Scientist: Which surface does the binder cover? The target is a DUF2505 domain-containing protein from Actinomycetes, possibly just one domain of it, and the binder is a 63-residue minibinder.

Target: MKIERSMHNDIPLADLFEMICTLAYQERKCLDAGALSHEVSVTRTHDGAVVKAKRKMPTVGFPALLRKFVPSGVTSTETVTWGPPDADGARSADLHVHFHGTPASMNGTIRMVAEGAGSSVIVDAEFKAHVPLIAGKVEKIAAPIILGVIDAEDATAEAWARGVR

Starting binder: MVLRVVVVPGDKDPNMLLVTVWYSDENYKNYAVSASDYEEIVRKFGGEPSLEELASELARRYD

Modelled complex:
Amino acid sequence: MKIERSMHNDIPLADLFEMICTLAYQERKCLDAGALSHEVSVTRTHDGAVVKAKRKMPTVGFPALLRKFVPSGVTSTETVTWGPPDADGARSADLHVHFHGTPASMNGTIRMVAEGAGSSVIVDAEFKAHVPLIAGKVEKIAAPIILGVIDAEDATAEAWARGVR
Amino acid sequence: MVLRVVVVPGDKDPNMLLVTVWYSDENYKNYAVSASDYEEIVRKFGGEPSLEELASELARRYD
Repeated sequence: MKIERSMHNDIPLADLFEMICTLAYQERKCLDAGALSHEVSVTRTHDGAVVKAKRKMPTVGFPALLRKFVPSGVTSTETVTWGPPDADGARSADLHVHFHGTPASMNGTIRMVAEGAGSSVIVDAEFKAHVPLIAGKVEKIAAPIILGVIDAEDATAEAWARGVR
Repeated sequence: MVLRVVVVPGDKDPNMLLVTVWYSDENYKNYAVSASDYEEIVRKFGGEPSLEELASELARRYD
């Protein structure tokens, strides 16, 4: 199932990358998304960064089919591996998410580019349920939930840019 | 020890059941079982198999 989002942020591109590399921002992102617990790390590389987040999300209010598999919450480990900037400062990252206790994963790319005086973040990923008989149904009902989390994370980025702590 | 069992009908063929058995949060098995075979298993244990009885019978038949 394709997971696609394009989001504008009133943050200059260089400042956006520095925000992403800020541990306090990464922790706020988890909390604002509703995480019951989180463990985050940011590791600077030569020209980029590796951002890891392990977090437990509540599943109260999930569709009944999904709650059968994750009745007390879902723990995921997200790894975002940022590459070097191009000539315009744009960056791409590999996105990998493992959903613990489930046969599901999400893989794709995140791009950040300049957009006017601010920036644009483009998520292009695929959510897969590696389960017989019901994979398509699970993917279809999970997609809007995943998009809702992405939208909440974008709201944190916008609030952070305005100085909300 | 069996932590949890979930049974759901197939998306394209509701006469096929997905049966998922968890032994821990990270250790689980998926079984694709016909409704008639599942009903036979349930009947073998008097209509109300324990989680361990169900998991053991699935393993015997399909592992």

Colleague: Its three strands and their loops cover a helical patch at target L65, K68 and F69, the H100 to P103 loop, and a largely hydrophobic stretch from V131 to I134, with K137 just beyond. Every structure and outcome here comes from computer prediction, not measurement.

Scientist: The opening round is R4K. In the binder's first strand, R4 hydrogen-bonds to the backbone of target K68 and F69 and rests on P71. What does lysine do?

Colleague: It comes out far ahead in the prediction, giving us a new working design. K4 bonds to the backbone of F69 and G101, so its compact charged tip probably suits bridging helix and loop. Binder D11 also gains a salt bridge to target K137, while binder L18 and W22 leave F69.

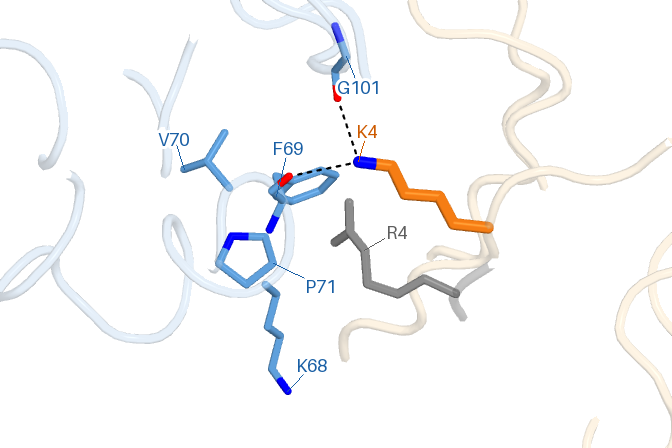
R4K near target K68, F69, P71 and G101, with the old side chain gray, the new one orange and target residues blue. These views use one predicted model apiece and draw its polar contacts as dashes; the text counts only contacts that most of the models share.

Scientist: What about W22F with N30D? Binder W22, in strand two, lies against target G101, T102 and P103. N30, in strand three, bonds to the H130 backbone and touches V131 and P132.

Colleague: The pair ranks far lower, and the binder has no reliable placement. Phenylalanine offers less surface, and aspartate cannot donate asparagine's hydrogen bond. Either could be responsible.

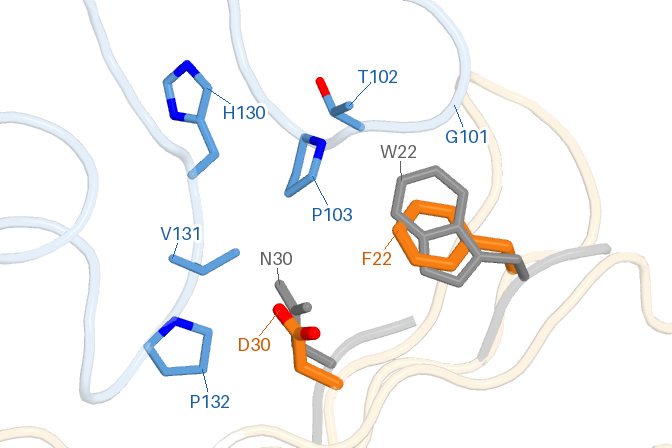
W22F and N30D with target G101 to P103 and H130 to P132.

Scientist: Next come K4Q and Y28I. Binder K4 makes those two backbone bonds, and Y28, in strand three, rests on target P103.

Colleague: This falls behind in the prediction. Q4 bonds only to the K68 backbone, I28 shifts to G101 and T102, and the salt bridge to K137 disappears. Losing lysine's bridge may matter, but so may losing a ring against proline.

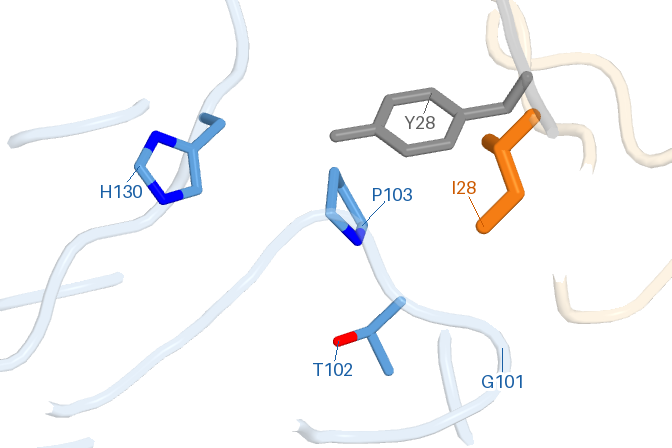
Y28I beside target G101, T102, P103 and H130.

Scientist: And G10L with D11S, in a binder loop? G10 only grazes target L133 and I134. D11 has a backbone-to-backbone bond with L133, plus packing and a salt bridge with K137.

Colleague: They rank much lower, without a trustworthy binding arrangement. The loop may need glycine's flexibility, aspartate's charge, or both.

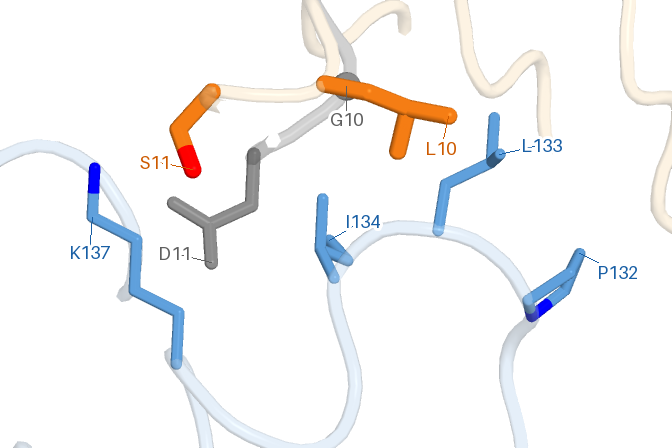
G10L and D11S laid onto the earlier design's pose, near target P132, L133, I134 and K137.

Scientist: Now two substitutions to alanine, V8A and L18A. Binder V8, in strand one, contacts target L65, K68 and I134. L18, in strand two, contacts V131, P132 and I134.

Colleague: Together they come out ahead in the prediction, and both join K4 in the working design. A8 keeps I134, and A18 meets L133 and I134. Binder V7 gains a backbone bond to target K68, while D11 trades its salt bridge for a bond to the K137 backbone and contact with I134. Smaller side chains may let the sheet settle closer, though neither earns the credit alone.

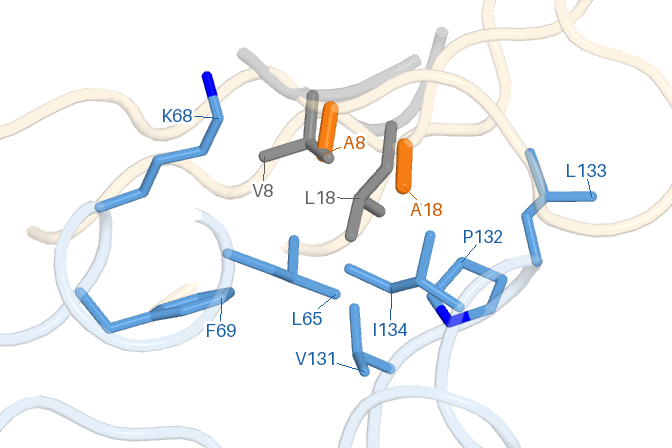
V8A and L18A among target L65, K68, F69 and V131 to I134.

Scientist: E26K reverses a charge in a binder loop. E26 hydrogen-bonds to target H98 and H100 and leans on H98. How does it fare?

Colleague: It ranks far below the working design. K26 still touches H98 but makes neither bond. Binder D25 picks up bonds to both histidines, while A8 and D11 lose I134. The histidines seem to prefer an acidic hydrogen-bond acceptor at position 26, and its neighbor evidently cannot compensate.

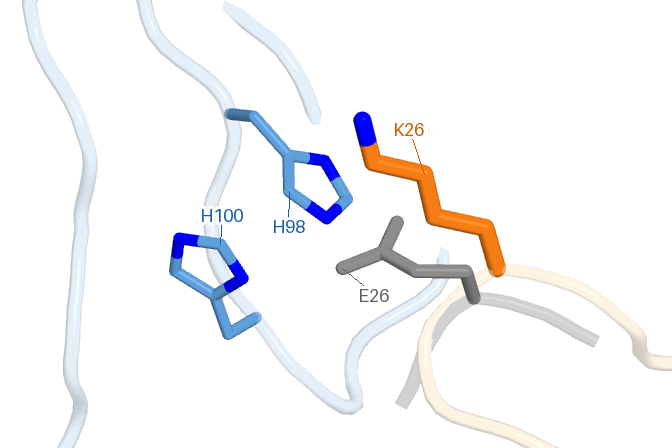
E26K beside target H98 and H100.

Scientist: Take D11E with Y28F. Binder D11 bonds to the backbones of target L133 and K137 and touches I134 and K137. Y28 sits on P103 and now also bonds to the H130 backbone.

Colleague: The prediction puts this pair behind. E11 keeps the L133 bond and K137 packing but loses its other contacts. F28 stays on P103, with no hydroxyl to bond to H130. Both substitutions are conservative, yet each removes a hydrogen bond, so either may contribute.

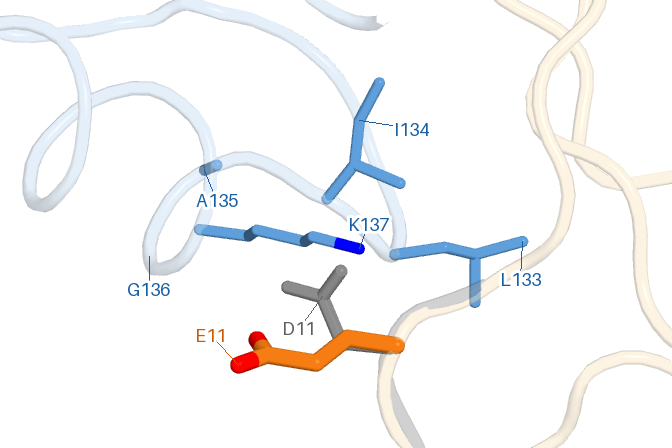
D11E along target L133 to K137.

Scientist: What happens with G10D and W22Y? Binder G10 scarcely reaches target L133 and I134, whereas W22 now spans F69 and G101 to P103.

Colleague: That version ranks far lower, and no dependable complex emerges. Tyrosine may cover too little of the patch, or aspartate may strain the loop. Each position changes only alongside another, so their effects remain unseparated.

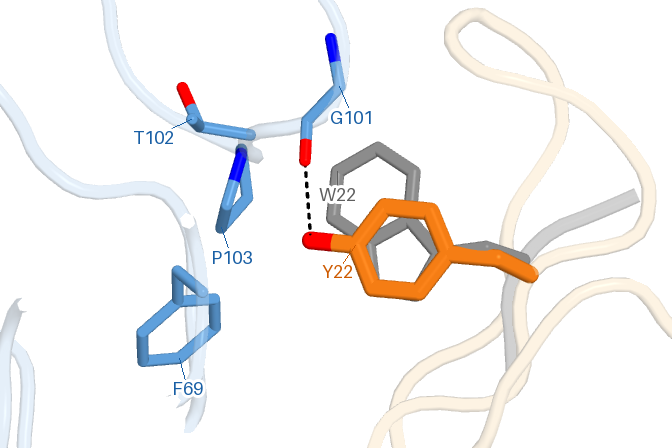
W22Y near target F69, G101, T102 and P103.

Scientist: Then A18Y by itself, where the binder's alanine touches target L133 and I134?

Colleague: It lands far behind in the prediction, with the binder's position uncertain. A large ring probably cannot fit between the sheet and this target loop.

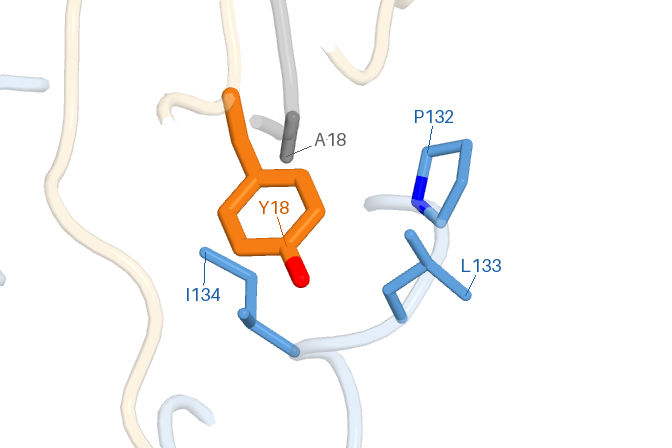
A18Y against target P132, L133 and I134.

Scientist: How about N30L? Binder N30 still bonds to the backbone of target H130 and lies against V131 and P132.

Colleague: Leucine ranks much lower. It preserves the packing but cannot make that bond, and binder Y28 loses its own bond to H130. A new contact between binder M16 and target L133 doesn't offset this. The exposed backbone apparently needs a polar partner, despite its hydrophobic surroundings.

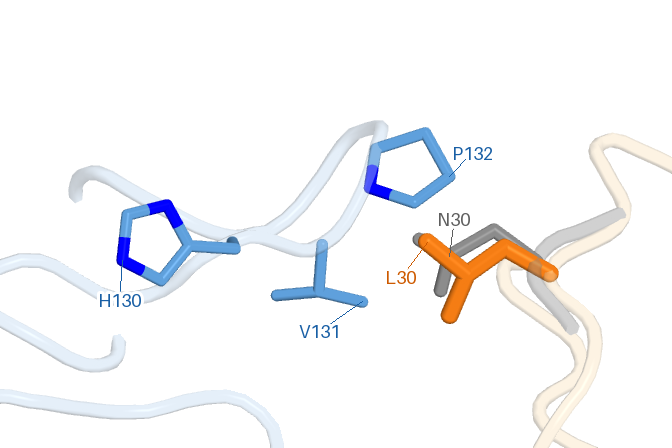
N30L beside target H130, V131 and P132.

Scientist: Binder L17, in strand two, hardly touches target L133. What does L17F do?

Colleague: It comes out far behind in the prediction. F17 is just as peripheral, yet binder A8 and D11 lose I134, and D11 loses its bond to K137. The local contacts don't explain this; the substitution may disturb the binder's own packing.

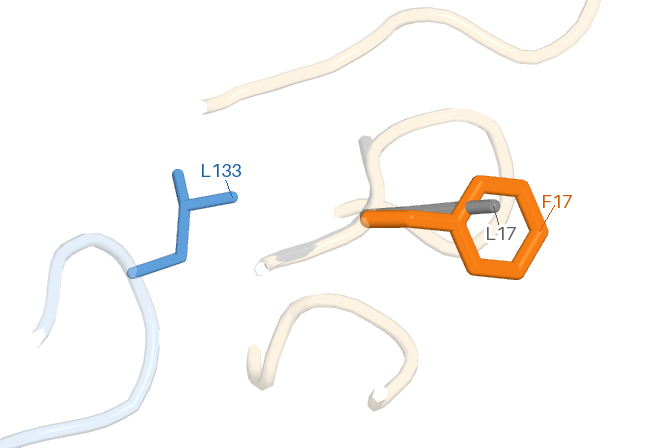
L17F near target L133.

Scientist: Back to binder K4, which bonds to the backbone of target F69 and G101. What about K4W?

Colleague: Tryptophan ranks far lower, leaving no convincing docked arrangement. Its rigid, uncharged ring probably cannot reproduce the bridge that lysine's flexible chain and amino group make.

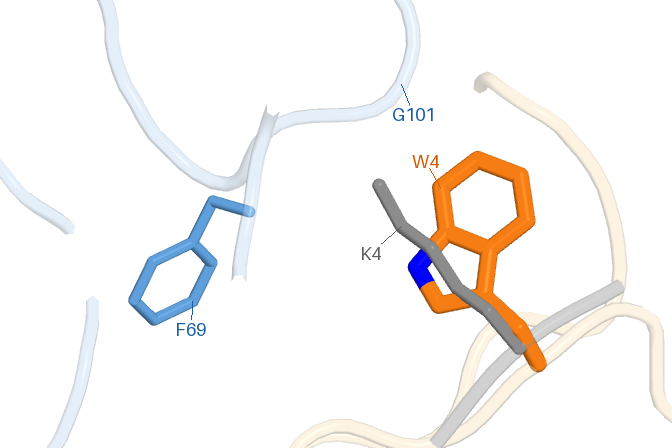
K4W near target F69 and G101.

Scientist: The next round combines L17I and D25S. Binder L17 just brushes target L133. D25, in a loop, touches H100 and G101 and bonds to G101 backbone to backbone.

Colleague: The combination trails in the prediction. I17 remains marginal, and S25 keeps the backbone bond but loses the packing. Binder D11 and Y28 also lose their bonds to target K137 and H130. Reduced loop contact or a shift in the sheet could account for it.

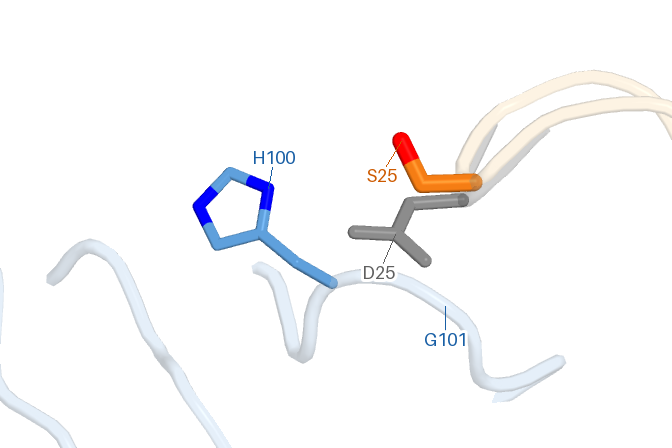
D25S beside target H100 and G101.

Scientist: And V6A? That valine, in the binder's first strand, rests against target K68 and F69.

Colleague: It ranks far lower, with no well-defined placement. Valine's two methyl groups likely supply needed contact with the phenylalanine ring and lysine's hydrocarbon stem. Valine also favors a strand more than alanine does.

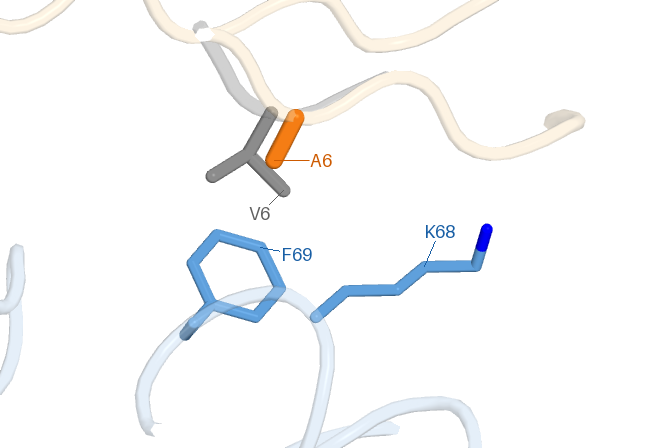
V6A next to target K68 and F69.

Scientist: Suppose Y28R replaces the binder tyrosine that rests on target P103 and bonds to the H130 backbone.

Colleague: That comes out a long way behind in the prediction. The binder sits differently, and R28 finds no consistent target partner. A flexible, charged chain seems a poor replacement for a ring with a well-placed hydroxyl.

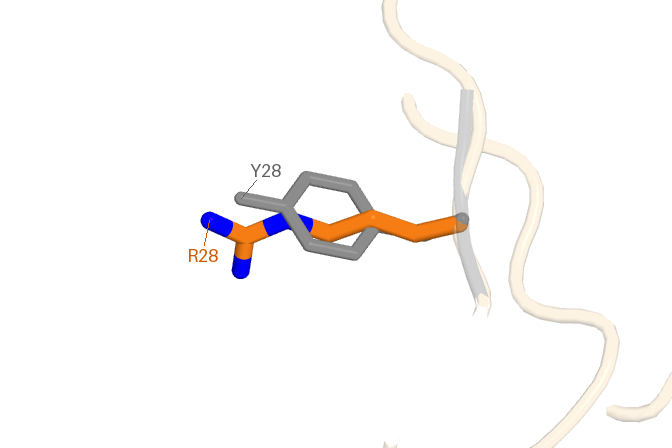
Y28R with the old binder laid onto the new pose and no target residue close enough to draw.

Scientist: What of V7W with T20A? Binder V7 makes a backbone bond to target K68, and T20, in strand two, only skims F69 and V131.

Colleague: They rank far lower, and the prediction cannot place the binder with confidence. The direct contacts explain little. Added bulk at 7 or losing a strand-favoring residue at 20 might unsettle the sheet.

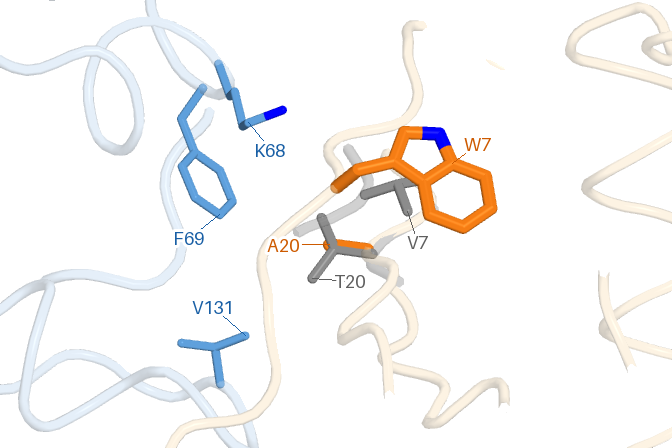
V7W and T20A laid onto the earlier design's pose, near target K68, F69 and V131.

Scientist: Binder A8 touches target I134. How does A8R turn out?

Colleague: It ranks lower. The binder adopts another pose, with R8 barely reaching target L23, V40 and S41, outside the original site. A long, charged side chain probably fits poorly against I134.

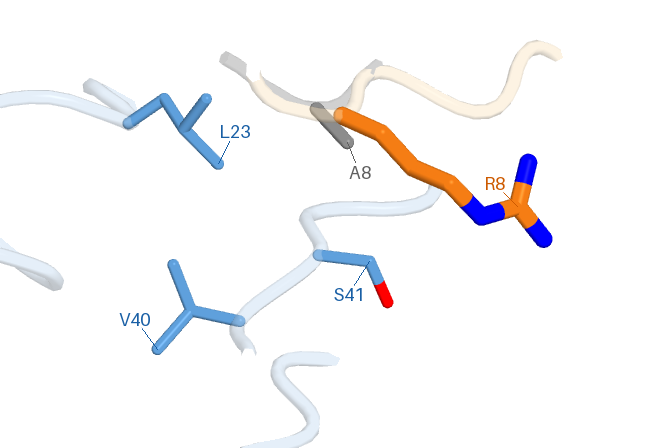
A8R near target L23, V40 and S41, with the old binder laid onto the new pose.

Scientist: And A18V, a modest enlargement of the binder alanine against target L133 and I134?

Colleague: It comes out behind in the prediction. V18 adds contact with P132, but binder V7 loses its bond to K68, A8 loses I134, and D11 loses its bond to L133. Extra bulk may hold the sheet away, which also fits the leucine and tyrosine versions.

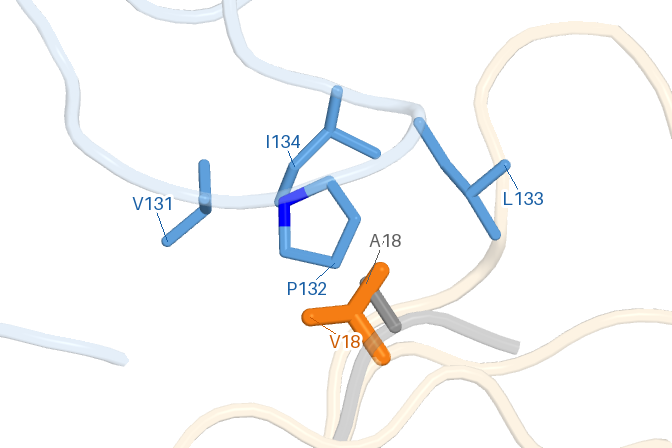
A18V against target V131 to I134.

Scientist: So which design is best overall?

Colleague: The working design carrying R4K, V8A and L18A. It ranks far higher than the start and has a confidently predicted interface, though whether it really binds is unknown.

Final binder: MVLKVVVAPGDKDPNMLAVTVWYSDENYKNYAVSASDYEEIVRKFGGEPSLEELASELARRYD

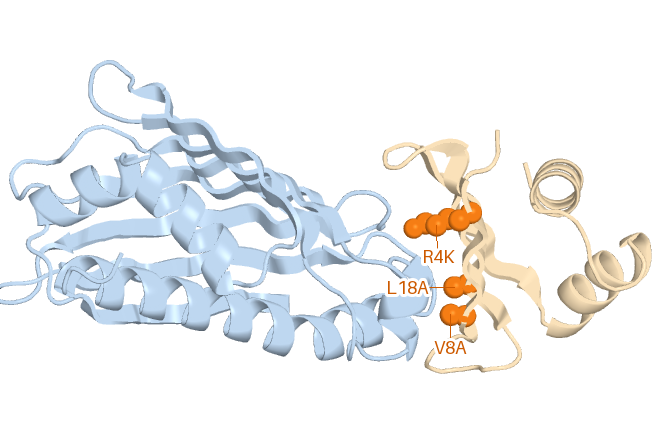
The final complex, with the target pale blue, the binder pale orange and the side chains changed by R4K, V8A and L18A as orange spheres.

Scientist: What does this target want from a binder?

Colleague: The predictions favor a close-fitting sheet with well-placed hydrogen bonds. Single substitutions support binder K4 bridging the backbone of target F69 and G101, hydrophobic V6 against K68 and F69, and a small residue at 18 against L133 and I134. They also support acidic E26 at target H98 and H100, Y28 on P103, and polar N30 at the H130 backbone.

Paired substitutions suggest, less firmly, keeping binder A8 small, retaining G10 and D11 by target L133 to K137, and keeping W22 and D25 against the loop around G101. The predictions disfavor bulk at binder positions 4 and 18, positive charge at 8, 26 and 28, trimming V6, and trading N30's hydrogen bond for a purely hydrophobic contact. They also favor leaving L17 in place, even though it hardly meets the target.